# Substitutions in an antibody Fv directed at a DUF1508 protein

The target is a DUF1508 domain-containing protein from a Caldilineaceae bacterium: MASRFISTFVAENGDSWRFEYDHDTGQGIVTGSDIDADERYKVIEGVANDLVMDSEEKRWLLAAWEEATGRRSEFHDEISA

The starting Fv is: VH: DVQLVESGGGLVQPGGSRKLSCAASGFTFGSKSMHWVRQAPEMGLEWVAYIRKSGSKKYYGDTVKGRFTISRDNPKNTLFLQMTSLRSEDTAMYYCARRSLSLDDDDEPENYWGQGTSVTVSS VL: NIMLTQSPSSLAVSAGERVTMSCKSTQSDLLGLLLYKNLAWYQQKPGQSPKLLIYWRTNRASGVPDRFTGSGSGTDFTLTINSVQPEDLAVYYCHQRDKPYTFGGGTKLEIK

Predicted complex (target, then binder):
């Protein structure tokens, strides 16, 4: 059975994003076409801390994490507001 | 060797403008996100601005939002900070910085800073 | 929002003494599990730019003497200097990469 969830997103400016969640380890990782090529950012509660994102990008990532985990993030109200 | 050299500082009157430059060498500049960080006299470090590697997205600290613009010229390996509506509170040493996050606990994150360029806003 | 509170704001000690300084985050323990792993300490000597000292809470950066030790868990983090040397005169900043580049207010270390 597949143990990974994958979501991709193309922002209004054409930047591409990829979120990957591994159900076996509980690790979420986000990567993007316009961030450092050798970096993969860890995602906790739908947030990629230490990565500067705009509202569009933050809302996508939160929604993807909530879909992958079936959980509501601690940051849901802050980011979805 | 990675090198970052800031320039363009100096004395400026309140309400004035100034454009800072940061010349980068020793790495592929266009593949790295860049920052400006400042330190006022006898104060701690304050993050000022961030720009993605292509320059398409830019983010600012609350104290400078609307007054400062970060930009980059990747073919020329140069980062810029355009400052306008300068206030006495903007008096600081300004550093450009390259930072990256490592996913592996054992890997030391890259953290390179320039020597800084001083901006003094005085009437 | 995440805040980093450093204490004390300054201290003065004699060479050879052991010093401990603190950095406290307002982040919750759950989210802090990843975030406190990504805590760093910077040293800024007079007239110099900041230098990375400790990353991932406990790992010394290249060239950093073993008298510098980072520790802590949850929301409380500590930098310890086992036997302070005169060249350790500096301001020490903690830093979390949880929001864009949040720094603590710093701890100034003076040598008597």
């Amino acid at each position: 059975m597949a143990s990974r969830f994958i979501s991709t997103f193309v922002a209004e400016n054409g930047d591409s994003w990829r979120f990957e969640y591994d159900h076996d380890t509980g690790q979420g990782i986000v990567t993007g076409s316009d961030i450092d090529a050798d970096e993969r950012y860890k995602v906790i509660e739908g947030v990629a801390n230490d990565l500067v994102m705009d509202s569009e990008e933050k809302r996508w990532l939160l929604a993807a994490w909530e879909e992958a985990t079936g959980r509501r993030s601690e940051f849901h109200d802050e980011i979805s507001a | 060797d990675v090198q970052l050299v800031e320039s363009g500082g100096g004395l400026v009157q309140p309400g004035g403008s100034r454009k800072l430059s940061c010349a980068a060498s020793g790495f592929t500049f266009g593949s790295k996100s860049m920052h400006w960080v400042r330190q006022a006299p006898e104060m701690g470090l304050e993050w000022v601005a961030y720009i993605r590697k292509s320059g398409s997205k830019k983010y600012y600290g609350d104290t400078v939002k609307g007054r400062f613009t970060i930009s980059r010229d990747n073919p020329k390996n140069t980062l810029f900070l355009q400052m306008t509506s300068l206030r006495s509170e903007d008096t600081a040493m300004y550093y450009c910085a390259r930072r990256s996050l490592s996913l592996d606990d054992d890997d030391e994150p890259e953290n390179y800073w320039g020597q800084g360029t001083s901006v003094t806003v005085s009437s | 929002n995440i805040m980093l509170t450093q204490s004390p704001s300054s201290l003065a000690v004699s060479a050879g003494e052991r010093v401990t300084m603190s950095c406290k985050s307002t982040q919750s323990d759950l989210l802090g599990l990843l975030l406190y792993k990504n805590l760093a300490w910077y040293q800024q000597k007079p007239g110099q730019s900041p230098k990375l000292l400790i990353y991932w809470r406990t790992n010394r950066a290249s060239g950093v003497p073993d008298r510098f030790t980072g520790s802590g868990s949850g929301t409380d983090f500590t930098l310890t200097i086992n036997s302070v040397q005169p060249e350790d005169l500096a301001v020490y900043y903690c830093h979390q990469r949880d929001k864009p580049y949040t720094f603590g207010g710093g701890t100034k270390l003076e040598i008597k």

The site is largely acidic strand and loop, including D34, D36, E39, D50 and D54, with nonpolar surface at I35, Y41 and V52. Binder residues carry H: (heavy) or L: (light) and are numbered sequentially along each chain; target residues have no prefix. All structures and binding effects come from computational prediction, not measurement.

## 1. Positions H:57, L:34 and L:98

Substituting K to A at position H:57, L to I at L:34 and D to N at L:98 gives a large predicted loss. Only H:K57 had steady contacts, bridging to D54 and E57, but the mutant's uncertain placement leaves the cause open.

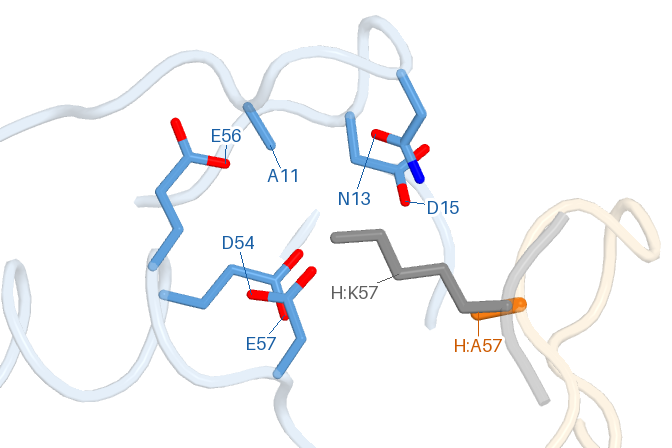
K to A at H:57 near D54 and E57, with the old side chain gray, the new orange and the target blue. Each close-up shows one of several predicted models, with close polar atoms joined by dashes; the text follows the consensus of the predictions, so the two can differ.

## 2. Positions H:54, H:101 and L:97

A large predicted loss follows S to D at position H:54, L to V at H:101 and R to Y at L:97. No reliable complex emerges. H:S54 hydrogen-bonded to D34, which may repel an incoming aspartate.

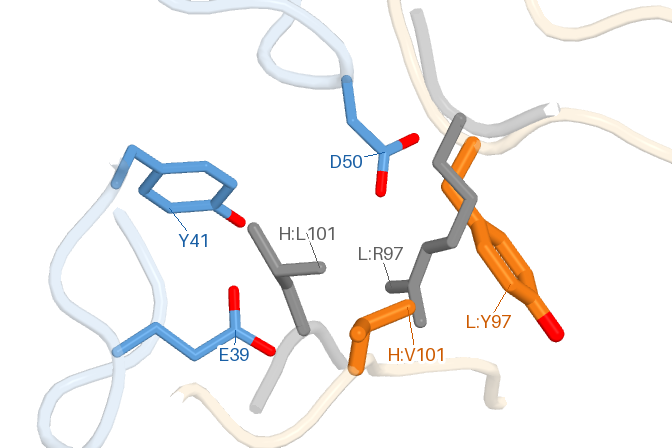
L to V at H:101 and R to Y at L:97, overlaid on the lead's pose near E39, Y41 and D50.

## 3. Positions H:50 and H:100

Y to W at position H:50 with S to G at H:100 produces a large predicted loss. Glycine cannot keep serine's hydrogen bond to E39, and tryptophan may crowd V52, although the geometry is unresolved.

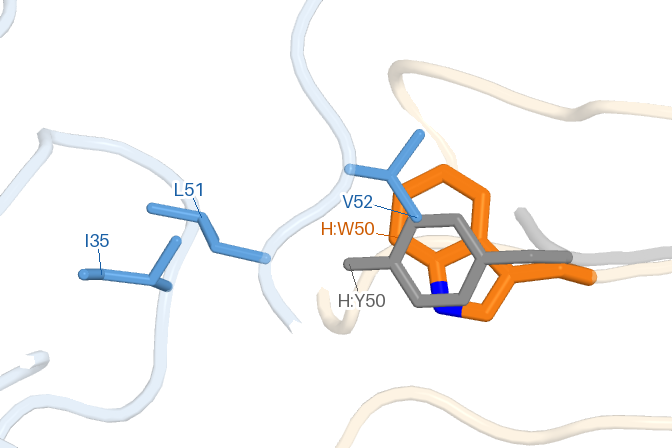
Y to W at H:50 beside I35, L51 and V52.

## 4. Positions H:52, H:101 and H:103

For R to L at position H:52, L to Q at H:101 and L to I at H:103, the predicted loss is large. The mutant cannot be placed reliably, plausibly because leucine cannot replace H:R52's salt bridges to D15 and E57.

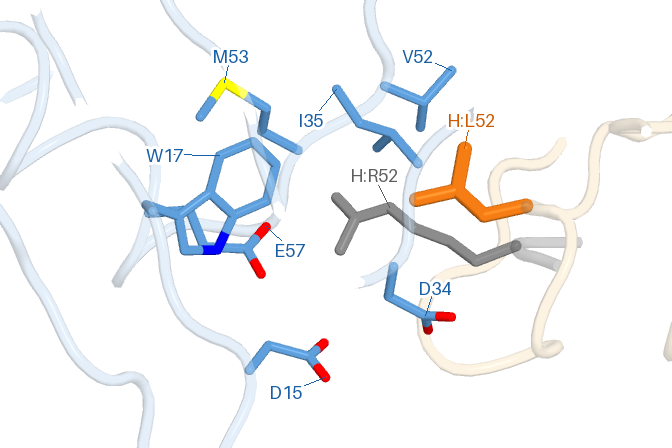
R to L at H:52, overlaid on the lead's pose near D15, W17 and E57.

## 5. Positions H:57, H:100 and L:30

K to N at position H:57, S to N at H:100 and L to K at L:30 leave predicted binding essentially unchanged, and are not kept. H:N57 hydrogen-bonds to N13, D15 and D34, perhaps offsetting its lost salt bridges and the hydrogen bonds lost by H:S56 and H:Y59.

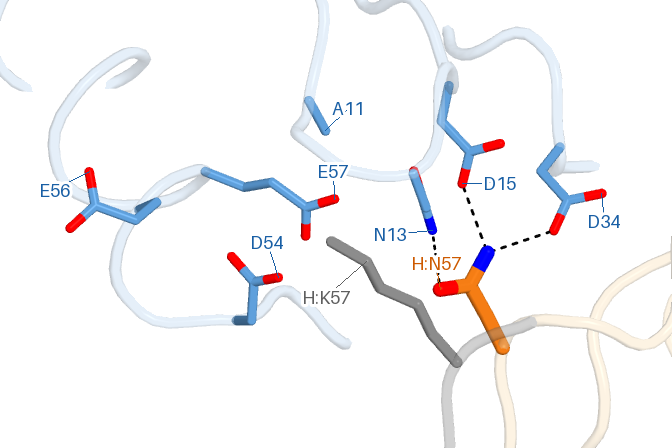
K to N at H:57 among N13, D15, D34 and D54.

## 6. Positions H:52, L:31 and L:101

Combining R to L at position H:52, L to M at L:31 and Y to L at L:101 brings a predicted loss. The arginine's salt bridges and the tyrosine ring against V52 are removed together, and no dependable arrangement replaces them.

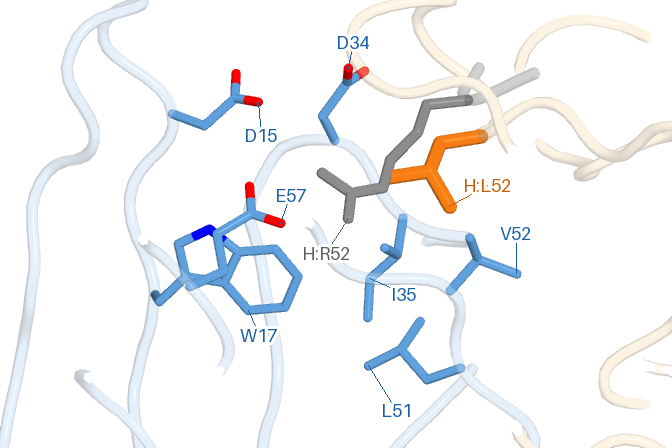
R to L at H:52, superimposed on the lead's pose near W17, D34 and V52.

## 7. Positions H:52, H:101 and L:30

R to Y at position H:52, L to I at H:101 and L to H at L:30 incur a large predicted loss. The new contacts are uncertain; tyrosine could in principle cover W17, but offers D15 and E57 no charge.

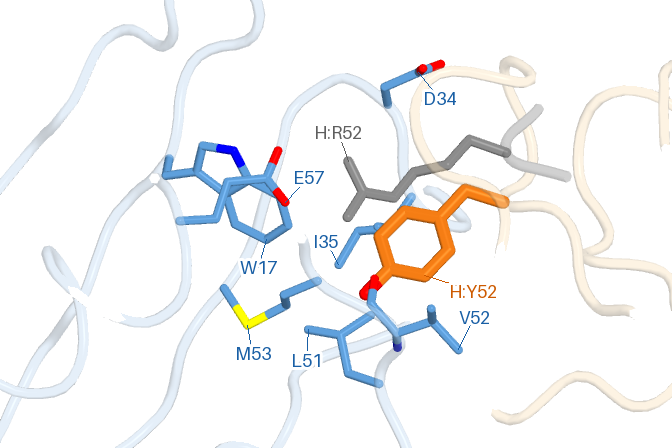
R to Y at H:52, overlaid on the lead's pose near W17 and E57.

## 8. Positions H:52, H:101 and L:31

A predicted loss accompanies R to M at position H:52, L to Y at H:101 and L to Y at L:31. Methionine is long and flexible but neutral. Every mutant lacking H:R52 docks ambiguously, suggesting that its charged tip matters, though none changes it alone.

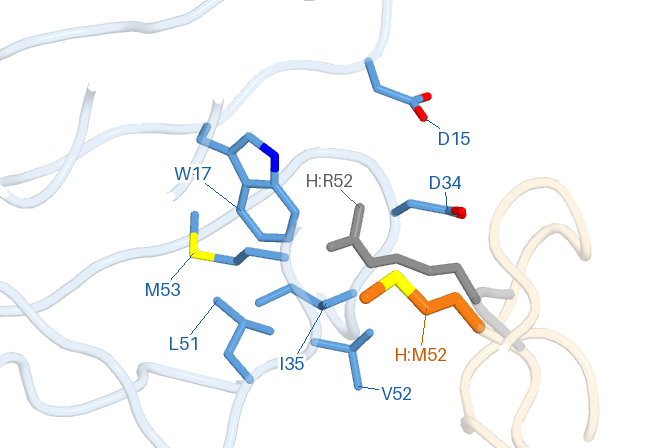
R to M at H:52 near D15, W17 and D34.

## 9. Positions H:59 and H:101

Y to F at position H:59 and L to F at H:101 yield a large predicted gain, making this mutant the current lead. H:F59 still lies against V52, M53 and D54, without the hydroxyl's hydrogen bond. H:F101 keeps its backbone bond to E39 and now reaches D50 as well as Y41, while H:L103 shifts from Y41 to I29. Broader aromatic packing may explain the gain, but neither substitution is isolated.

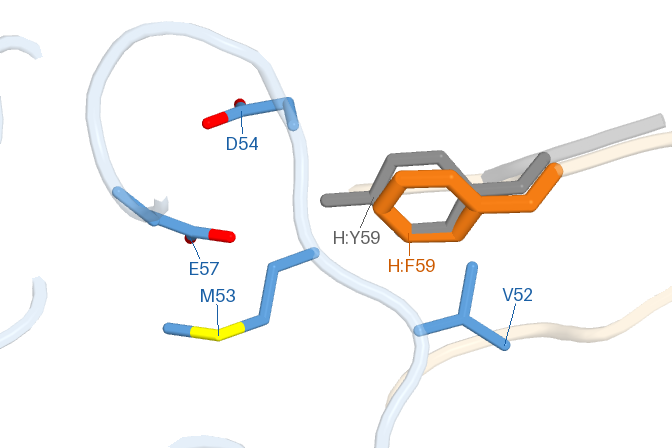
Y to F at H:59 against V52, M53 and D54.

## 10. Positions H:50, H:54 and L:33

With Y to Q at position H:50, S to T at H:54 and L to Y at L:33, the result is a predicted loss. H:Q50 still meets V52 and H:T54 keeps the bonds to D34, so the contacts offer no clear explanation.

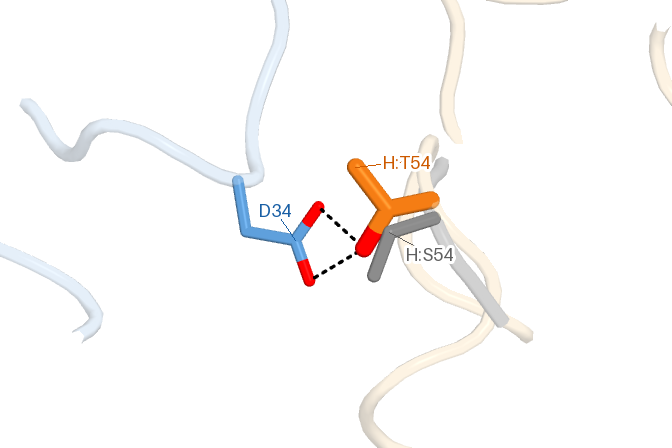
S to T at H:54 beside D34.

## 11. Positions H:56, H:100 and L:36

Predicted binding holds steady after S to M at position H:56, S to T at H:100 and Y to I at L:36, so the lead stands. H:56 gives up its hydrogen bond to D34 and L:36 its contact with I44, suggesting that both are dispensable.

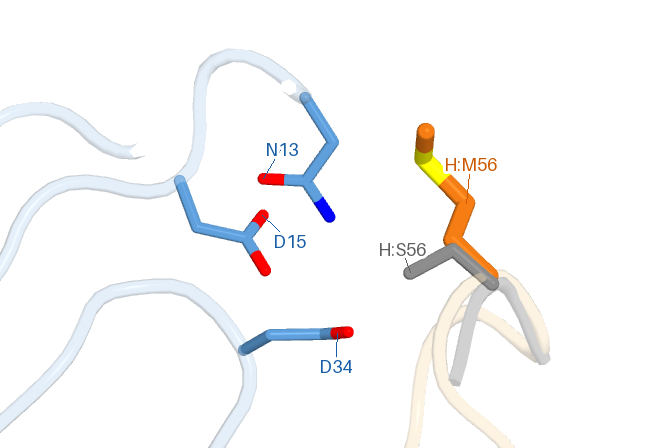
S to M at H:56 near N13, D15 and D34.

## 12. Positions H:101, L:36 and L:97

F to Y at position H:101, Y to D at L:36 and R to H at L:97 are predicted to be roughly neutral, and are not retained. H:Y101 still touches D50 but leaves Y41. L:H97 preserves packing and a backbone bond with D50, so the former salt bridge appears unnecessary.

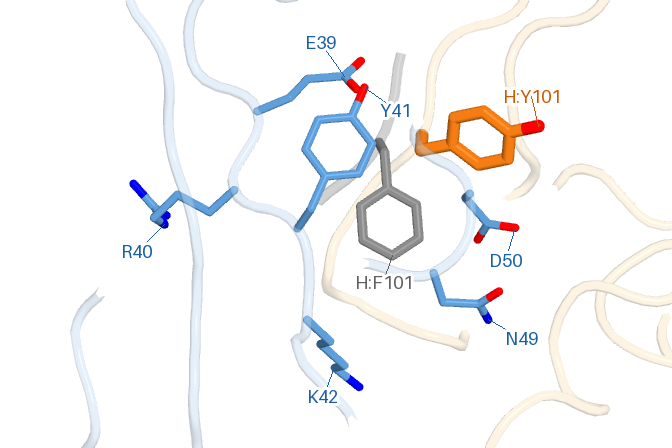
F to Y at H:101 near E39, Y41 and D50.

## 13. Positions H:100, L:31 and L:97

S to F at position H:100, L to Y at L:31 and R to Y at L:97 deliver a predicted gain and enter the current lead. H:F100 extends from E39 to Y41, L:Y31 meets F75, and L:Y97 rests on D50 without arginine's salt bridge. Elsewhere, H:R98 gains a bridge to E39. The added contacts may collectively outweigh those lost.

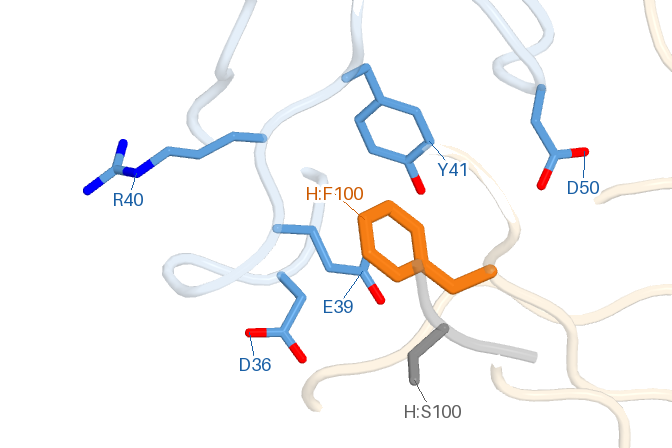
S to F at H:100 near E39, R40 and Y41.

## 14. Positions H:50, H:102 and L:56

Y to W at position H:50, S to V at H:102 and W to D at L:56 cause a large predicted loss. Valine lacks the hydroxyl of H:S102, which hydrogen-bonded to K42 and N49, and aspartate removes the ring against K42. As in the other H:W50 mutant, the complex is poorly defined.

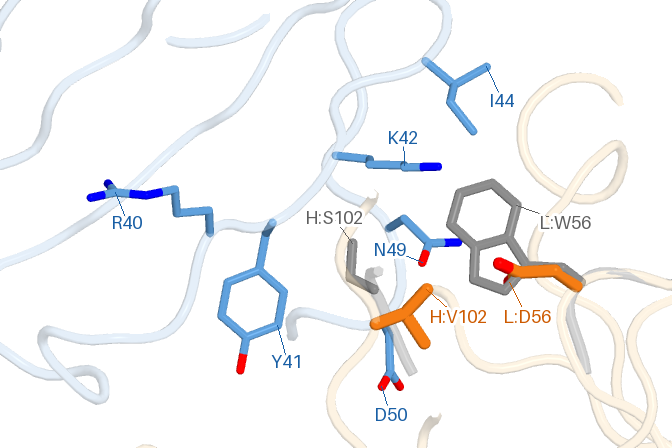
S to V at H:102 and W to D at L:56, overlaid on the lead's pose near K42 and N49.

## 15. Positions H:56, H:100 and L:98

A predicted gain comes from S to L at position H:56, F to Y at H:100 and D to Y at L:98, and all are kept. H:L56 leaves D34, while H:Y100 adds a hydrogen bond to R40's backbone. Where aspartate only grazed the target, L:Y98 contacts V47, N49 and F75 and bonds to I44's backbone. Both tyrosines plausibly contribute.

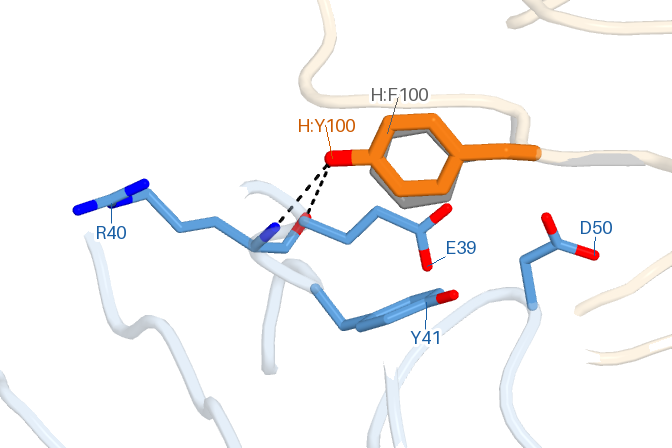
F to Y at H:100 near E39, R40 and Y41.

## What the predictions favor

Mutant 15 is the best design overall, with a large predicted gain over the start and a confidently modelled interface: VH: DVQLVESGGGLVQPGGSRKLSCAASGFTFGSKSMHWVRQAPEMGLEWVAYIRKSGLKKFYGDTVKGRFTISRDNPKNTLFLQMTSLRSEDTAMYYCARRYFSLDDDDEPENYWGQGTSVTVSS VL: NIMLTQSPSSLAVSAGERVTMSCKSTQSDLYGLLLYKNLAWYQQKPGQSPKLLIYWRTNRASGVPDRFTGSGSGTDFTLTINSVQPEDLAVYYCHQYYKPYTFGGGTKLEIK

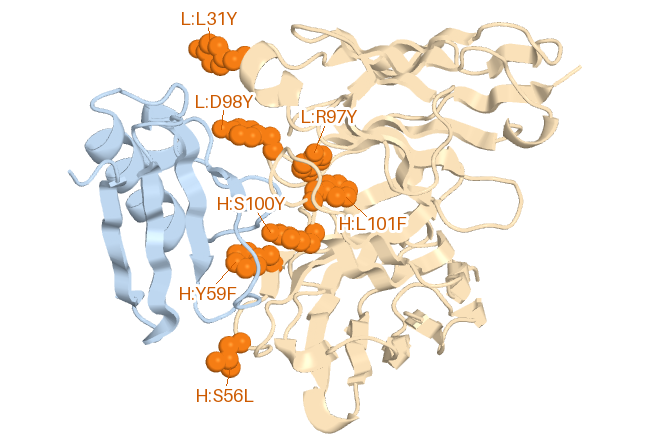
The final complex, with the target pale blue, the binder pale orange and substituted side chains as orange spheres.

The predictions favor a positive, polar anchor in CDR-H2: arginine at H:52 against W17 and E57, and serine at H:54 bonding to D34. Around it they favor aromatic side chains, with H:Y50 and H:F59 on V52, H:Y100 on E39 and Y41, H:F101 and L:Y97 on D50, and L:Y31 and L:Y98 toward E74 and F75.

Although the site is acidic, the positive charges at H:57 and L:97 appear replaceable. The changes to avoid are replacing H:R52 or H:Y50, placing an acid at H:54, and removing H:S102 together with L:W56. Because every mutant combines substitutions, each of these preferences remains an inference.